The target was a phage tail protein, with the sequence: MKNLKTALLTPSANILACQLFGANVSIRQLTLGELYDYEAKLKTLQDKNDAHATSLLGAELVLSAIVDETGAAIPAEQLPTADELLRAHANTALLDASLLVQRHSYGTLEEAQKN

The starting minibinder had the sequence: MSDKLILNILDVLYRYRIDPKKTDPDDLLDEVREVAKKYASPKDLKILLKLISINRKAKQDLPVVLFHFHEIAAKNTDSDKVKSEILRFL

Folding the sequences together gives this model.
Amino acid sequence: MKNLKTALLTPSANILACQLFGANVSIRQLTLGELYDYEAKLKTLQDKNDAHATSLLGAELVLSAIVDETGAAIPAEQLPTADELLRAHANTALLDASLLVQRHSYGTLEEAQKN
Amino acid sequence: MSDKLILNILDVLYRYRIDPKKTDPDDLLDEVREVAKKYASPKDLKILLKLISINRKAKQDLPVVLFHFHEIAAKNTDSDKVKSEILRFL
Repeated sequence: MKNLKTALLTPSANILACQLFGANVSIRQLTLGELYDYEAKLKTLQDKNDAHATSLLGAELVLSAIVDETGAAIPAEQLPTADELLRAHANTALLDASLLVQRHSYGTLEEAQKN
Repeated sequence: MSDKLILNILDVLYRYRIDPKKTDPDDLLDEVREVAKKYASPKDLKILLKLISINRKAKQDLPVVLFHFHEIAAKNTDSDKVKSEILRFL
């Protein structure tokens, strides 16, 4: 083991095999830092009332969670862009994908009840 | 849950999304409680009070509380317009 700082910064992999947009994919847990950064960007876009940029940000968050079966990053050229997702899918599919990705990262209300 | 109840909950969540001074998750939970007392049926009030208590006991941070209530709202509406509104703020 290289050192304690590195060990404390190396998360356990928790990869979920799931379905997004009708495709079988694997997703990782987003870190709290990533979720807080998303929250801050969302606040900025909501303040500007920029619905299109808000939708792009949500799609980008979902895409950032997609990994291969081993948890390794997928090169960006092998994934659709956020704009391509918005053009291809209805809001309900985008909502379902966002909920699944954020649920895997935050935990569910049912899991909170256990604690 | 009625659309009226859900939309009023979403209004509270939105204010906590956009206002940098609104940072305390316990204040958010108090505001959701007041909305639930005003608009919820007795059945839905019981559900929402339990969810509020769970989040308060677990001392959940603001982003987690926001997610939990957006998720419950999404699961309890059949309206595509309401779901699109949730997506804008999720």

All structures and binding effects described here were predicted by computation, and none was measured in the laboratory.

The first design carried F67→Y in helix 4 of the binder, where the phenylalanine lay against target residues L99, Q102, R103 and Y106. With this change, predicted binding came out weaker than for the parent sequence, the best design up to that point. The variant could not be placed reliably on the target, but the added hydroxyl may have been costly to bury at a site suited to a nonpolar ring.

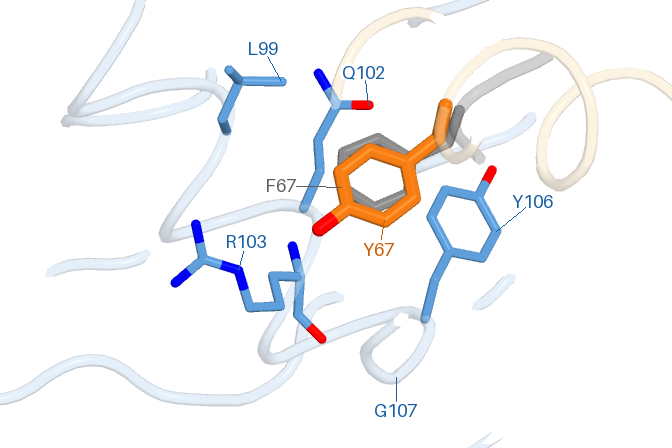
Binder change F67→Y beside target L99, Q102, R103 and Y106, with the old side chain in gray, the new one in orange and target residues in blue. The close-ups each come from a single predicted structure, whose polar contacts are dashed; a bond that most other predictions lack is treated as absent in the text.

The change K75→E reversed the charge of a helix 4 lysine that sat near the target's R103, also positive. Predicted binding stayed put, and the parent sequence was retained. The glutamate only grazed R103, which suggested that the position was too peripheral for the reversal to matter much.

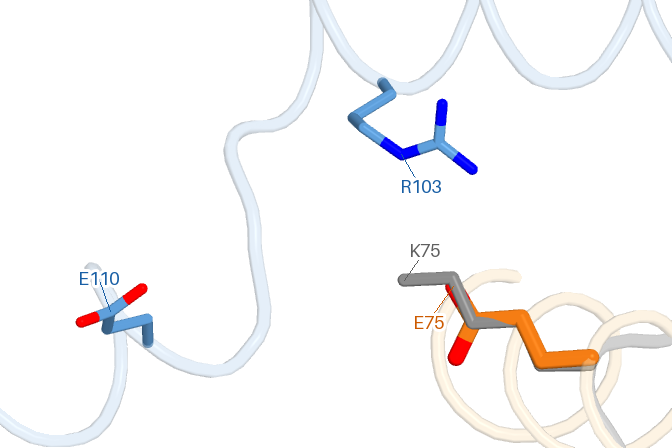
Binder change K75→E, with target R103 and E110.

Also in helix 4, P63→I replaced a proline resting on the target's Y36 and Y106. The design was predicted to be a poorer binder than the parent sequence. No dependable model of the complex emerged, although the compact proline ring plausibly fitted against the two tyrosines better than a branched side chain could.

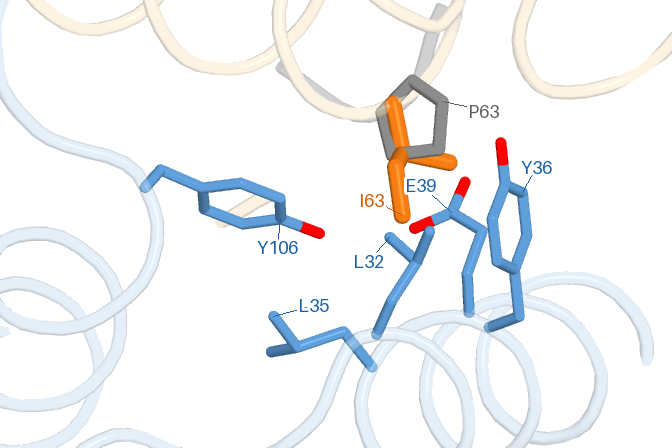
Binder change P63→I, with target L32, L35, Y36, E39 and Y106.

In helix 5, L87→M altered a leucine that packed against target N91, L94 and L95. Taken on its own, the change appeared to disfavor binding in the prediction. The methionine's contacts remained uncertain. Since both residues are hydrophobic, the site may have preferred the shape and lower flexibility of leucine.

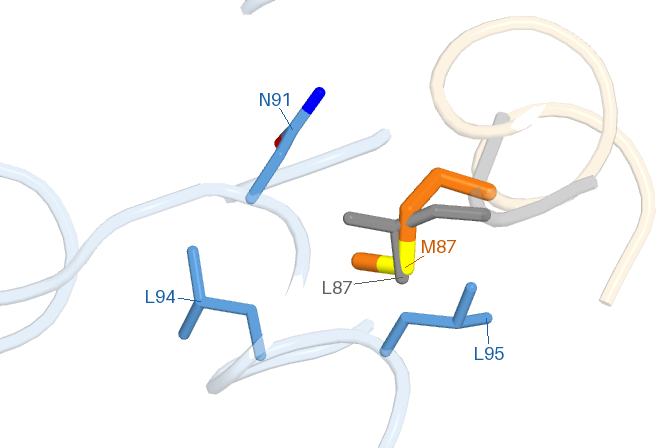
Binder change L87→M, with target N91, L94 and L95.

The next design introduced K83→V, at a helix 5 lysine that leaned on target L95. With valine there, computed binding was weaker than for the parent sequence, and the bound arrangement was unresolved. Valine lacks the long aliphatic stem of lysine and is less favorable in a helix, and either property could have contributed.

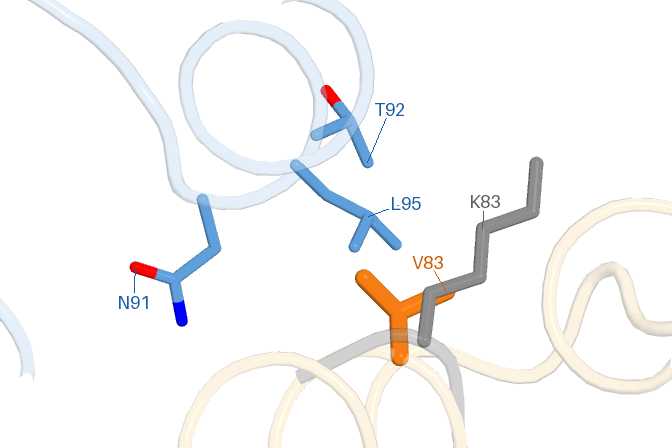
Binder change K83→V, with target N91, T92 and L95.

One turn along the helix, I86→H replaced an isoleucine in marginal contact with target L95. Predicted binding went down, and the histidine could not be positioned with confidence. So slight an original contact did not explain the loss, though a polar ring may have disturbed the binder's own packing.

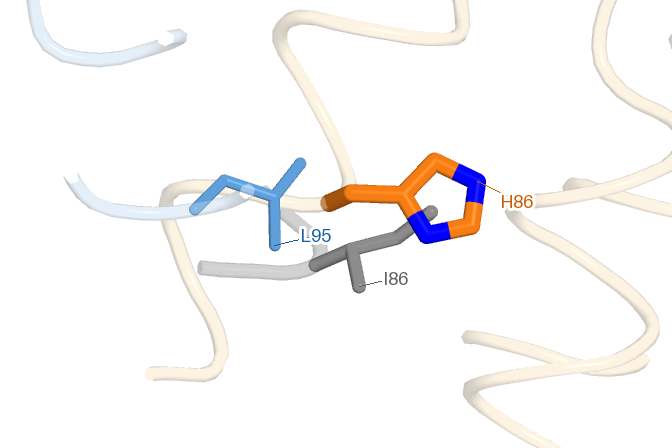
Binder change I86→H, with target L95.

Two helix 4 changes, L66→E and H68→L, were made together. The leucine had brushed target E39, and the histidine had lain at the edge of target G107, T108 and L109. By prediction, this was a poorer binder than the parent sequence, and it gave no trustworthy bound structure. Repulsion between the new glutamate and E39 was a possible cause, but the effects of the two changes could not be separated.

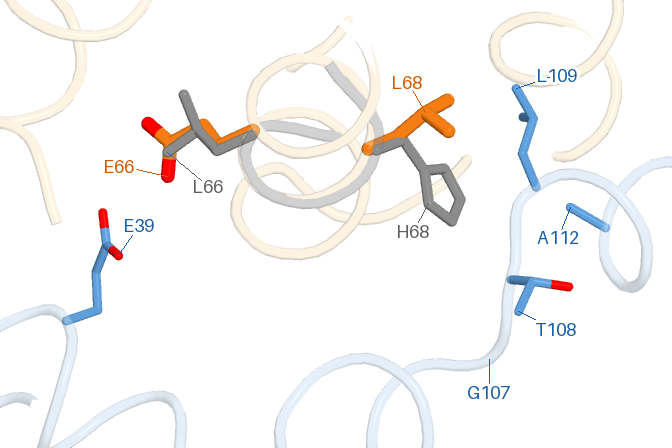
Binder changes L66→E and H68→L, laid onto the parent's pose, with target E39, G107, T108, L109 and A112.

The change L66→R revisited the leucine that only just reached target E39. By itself, it appeared to favor predicted binding strongly, and the design became the parent sequence. The arginine formed a salt bridge with E39. Elsewhere, binder I18 gained packing against target K43, and binder K75 no longer sat close to target R103. A long, positive side chain probably turned a marginal contact into a useful one, a reading consistent with the poorer result of the design bearing glutamate here.

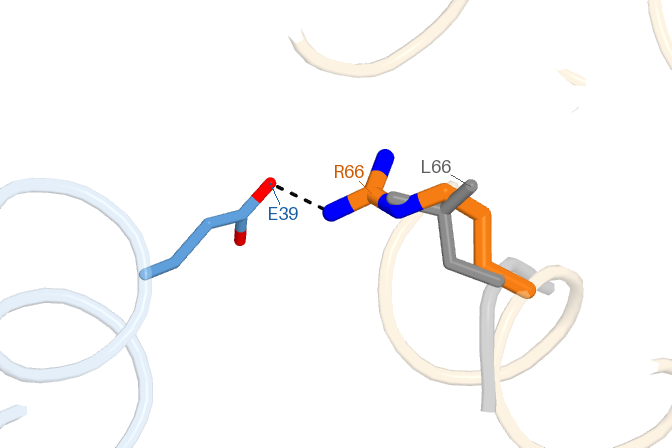
Binder change L66→R, with target E39.

In helix 5, R88→S shortened an arginine that made a hydrogen bond to target N49 and a backbone hydrogen bond to target Q46. With serine, modelled binding came out far weaker than for the parent sequence. The backbone bond survived but the bond to N49 did not, presumably because serine could not span the distance.

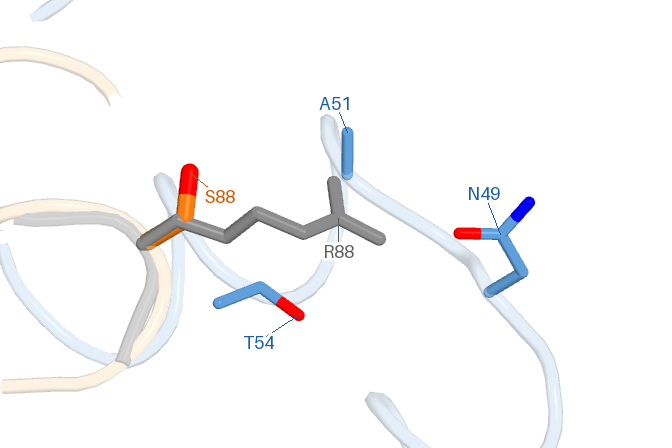
Binder change R88→S, with target N49, A51 and T54.

The same arginine, with its bonds to target Q46 and N49, was next replaced through R88→T. Predicted binding fell, and the arginine was kept. Threonine likewise preserved only the backbone bond to Q46, again suggesting that a short side chain lacked the necessary reach.

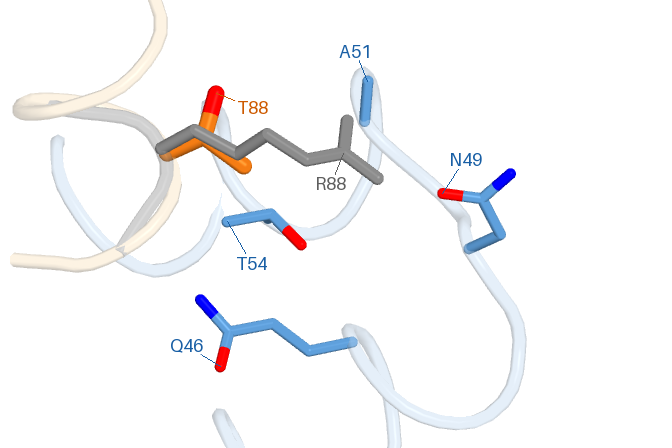
Binder change R88→T, with target Q46, N49, A51 and T54.

In helix 3, L51→A trimmed a leucine that rested on target L109. The design was predicted to be a far better binder than the parent sequence and took its place. The alanine still touched L109, while binder I54 gained a contact with that residue and binder H68 settled against target T108. The benefit may have come from this closer packing of the neighbors more than from the alanine's own contact.

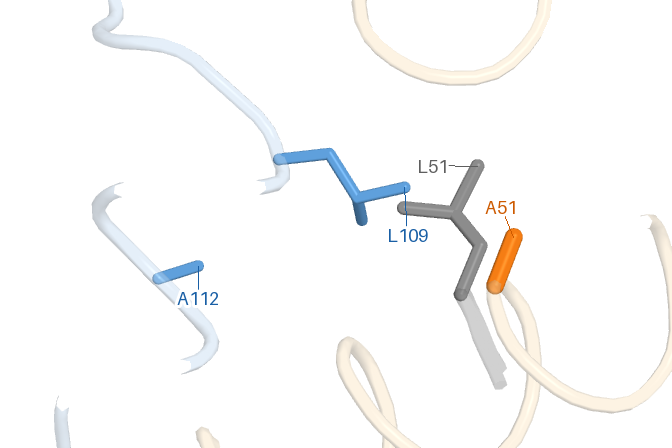
Binder change L51→A, with target L109 and A112.

The following design combined Q60→L, in a loop, with F89→Q, in helix 5. In the parent, Q60 made only glancing contact with target A112, as did F89 with target Q46. Taken together, the changes appeared to favor computed binding, and both were carried forward. The new residues remained peripheral, L60 near target A112 and Q89 near target L42 and Q46. Binder L90 gained a backbone hydrogen bond to target Y38 but lost its packing on target S98. Also lost were the contact of binder I18 with target K43 and the bond from binder R88 to target N49. This mixed exchange did not clearly explain the gain, and neither change could be credited alone.

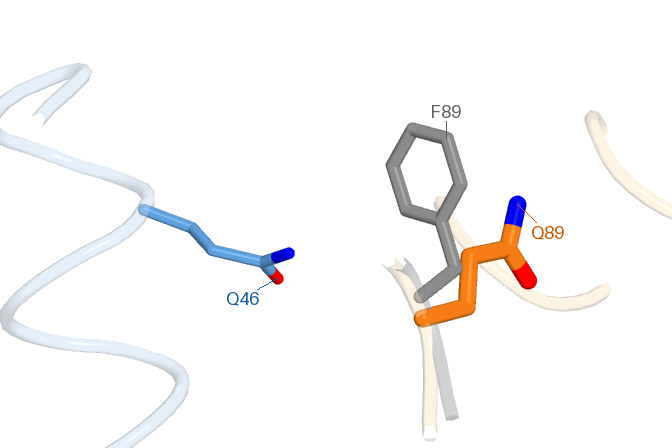
Binder change F89→Q, with target Q46.

The changes H68→R and K75→R placed two arginines in helix 4. The histidine had packed against target T108 and L109, whereas the lysine scarcely reached target E110. With the pair, predicted binding came out far weaker than for the parent sequence. R68 kept the histidine's contacts and added a hydrogen bond to the backbone of target G107, but R75 lay near the positive target R103, and binder P63 lost contact with target Y106. Repulsion and lost packing may have outweighed the new bond, although the share of each change was unknown.

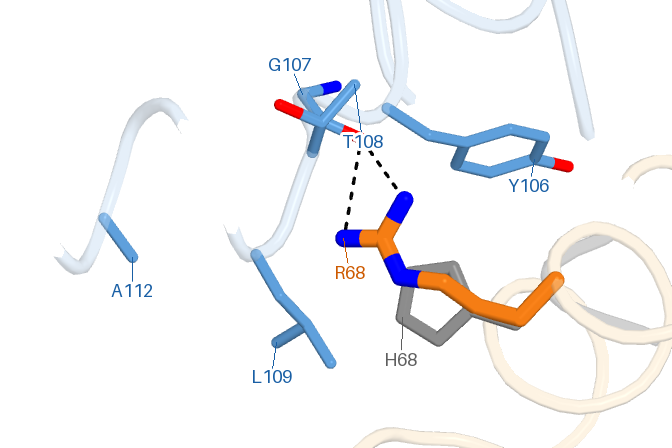
Binder change H68→R, with target Y106, G107, T108, L109 and A112.

In helix 1, R17→H replaced an arginine that lay on target L42 and hydrogen-bonded to target Q46. Predicted binding held about level, and the change was not adopted. The histidine kept both interactions and also touched target E39 and K43, while binder I18 met target K43 and D47. The interactions common to both residues may have been the ones that counted, since the extra contacts brought no evident benefit.

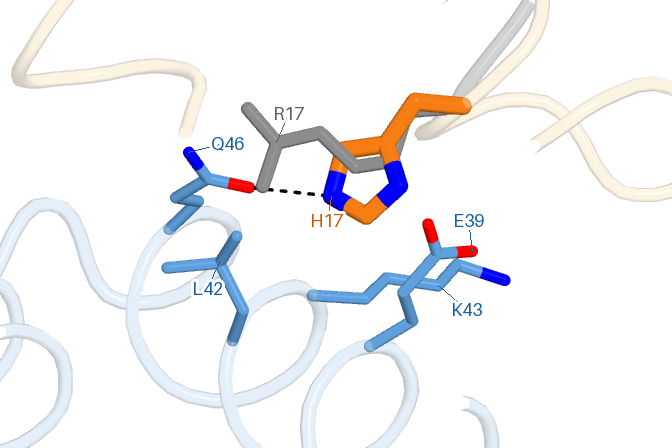
Binder change R17→H, with target E39, L42, K43 and Q46.

Another design paired I86→V with R88→M in helix 5. By this stage the isoleucine packed against target L95, and the arginine retained only its backbone bond to target Q46. The design was predicted to be on par with the parent sequence, which was retained. Both interactions persisted, and the methionine also lay against target A51 and T54. Binder P20 gained contact with target Y36, while binder R17 approached the like charge of target K43. A long side chain at position 88 may have served where short ones had not, though the different parent and the accompanying change limited the comparison.

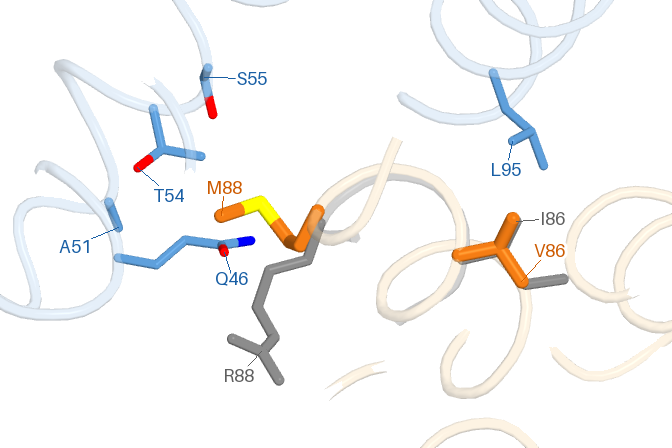
Binder changes I86→V and R88→M, with target Q46, A51, T54, S55 and L95.

At the binder's C-terminus, L90→A shortened a residue that packed against target L99 and made backbone hydrogen bonds to target Y38 and Q102. On its own, the change appeared to disfavor modelled binding. The backbone bonds remained, but the L99 contact disappeared. In addition, binder E71 lost packing on target R103, and binder R17 traded its bond to target Q46 for a salt bridge with target E39. The loss of hydrophobic contact with L99 was the simplest likely cause.

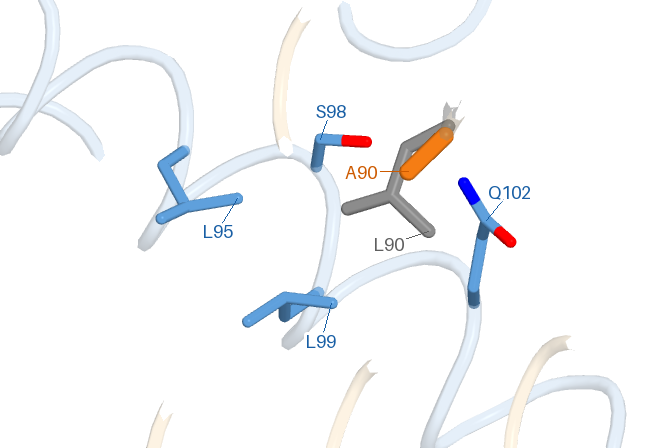
Binder change L90→A, with target L95, S98, L99 and Q102.

The change A51→F enlarged the helix 3 alanine that touched target L109. With phenylalanine, predicted binding came out about equal to that of the parent sequence, and alanine stayed. The ring also rested on L109, and binder R17 gained a salt bridge with target E39. Because a large residue did as well as a small one, bulk alone could not account for the poorer showing of leucine, whose particular shape may have been responsible.

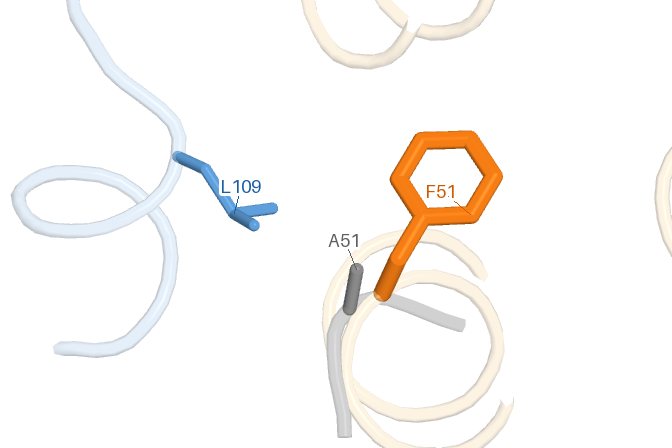
Binder change A51→F, with target L109.

The best design overall carried L51→A, Q60→L, L66→R and F89→Q. It was predicted to bind far better than the starting sequence, and its interface was modelled with confidence.

Its sequence was: MSDKLILNILDVLYRYRIDPKKTDPDDLLDEVREVAKKYASPKDLKILLKAISINRKAKLDLPVVRFHFHEIAAKNTDSDKVKSEILRQL

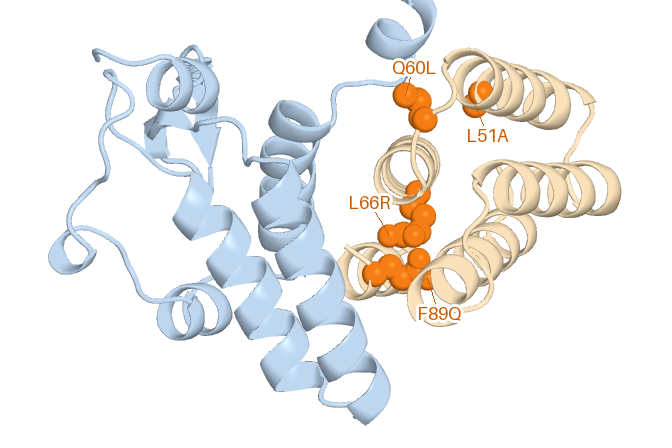
The whole final complex, with the target in pale blue, the binder in pale orange and the side chains that differ from the start as orange spheres.

The predictions favored a binder that met this target mainly through helices 4 and 5, with closely fitted nonpolar side chains. These were P63 against target Y36 and Y106, F67 against target L99, Q102, R103 and Y106, L87 against target L94 and L95, and the terminal L90 against target L99. Around them, the final model placed complementary charges, with binder R66 facing target E39 and binder E71 facing target R103, although only position 66 was varied. Long side chains were preferred at binder positions 83 and 88. Target L109 was covered by binder I54, H68 and position 51, where alanine or phenylalanine served better than leucine, and binder position 17 accepted either arginine or histidine.

The predictions argued against tyrosine at binder position 67, isoleucine at 63, methionine at 87, histidine at 86, and short residues at 83, 88 or 90. More tentatively, since the evidence came from paired changes, they also argued against placing a negative charge beside target E39 or an arginine beside target R103.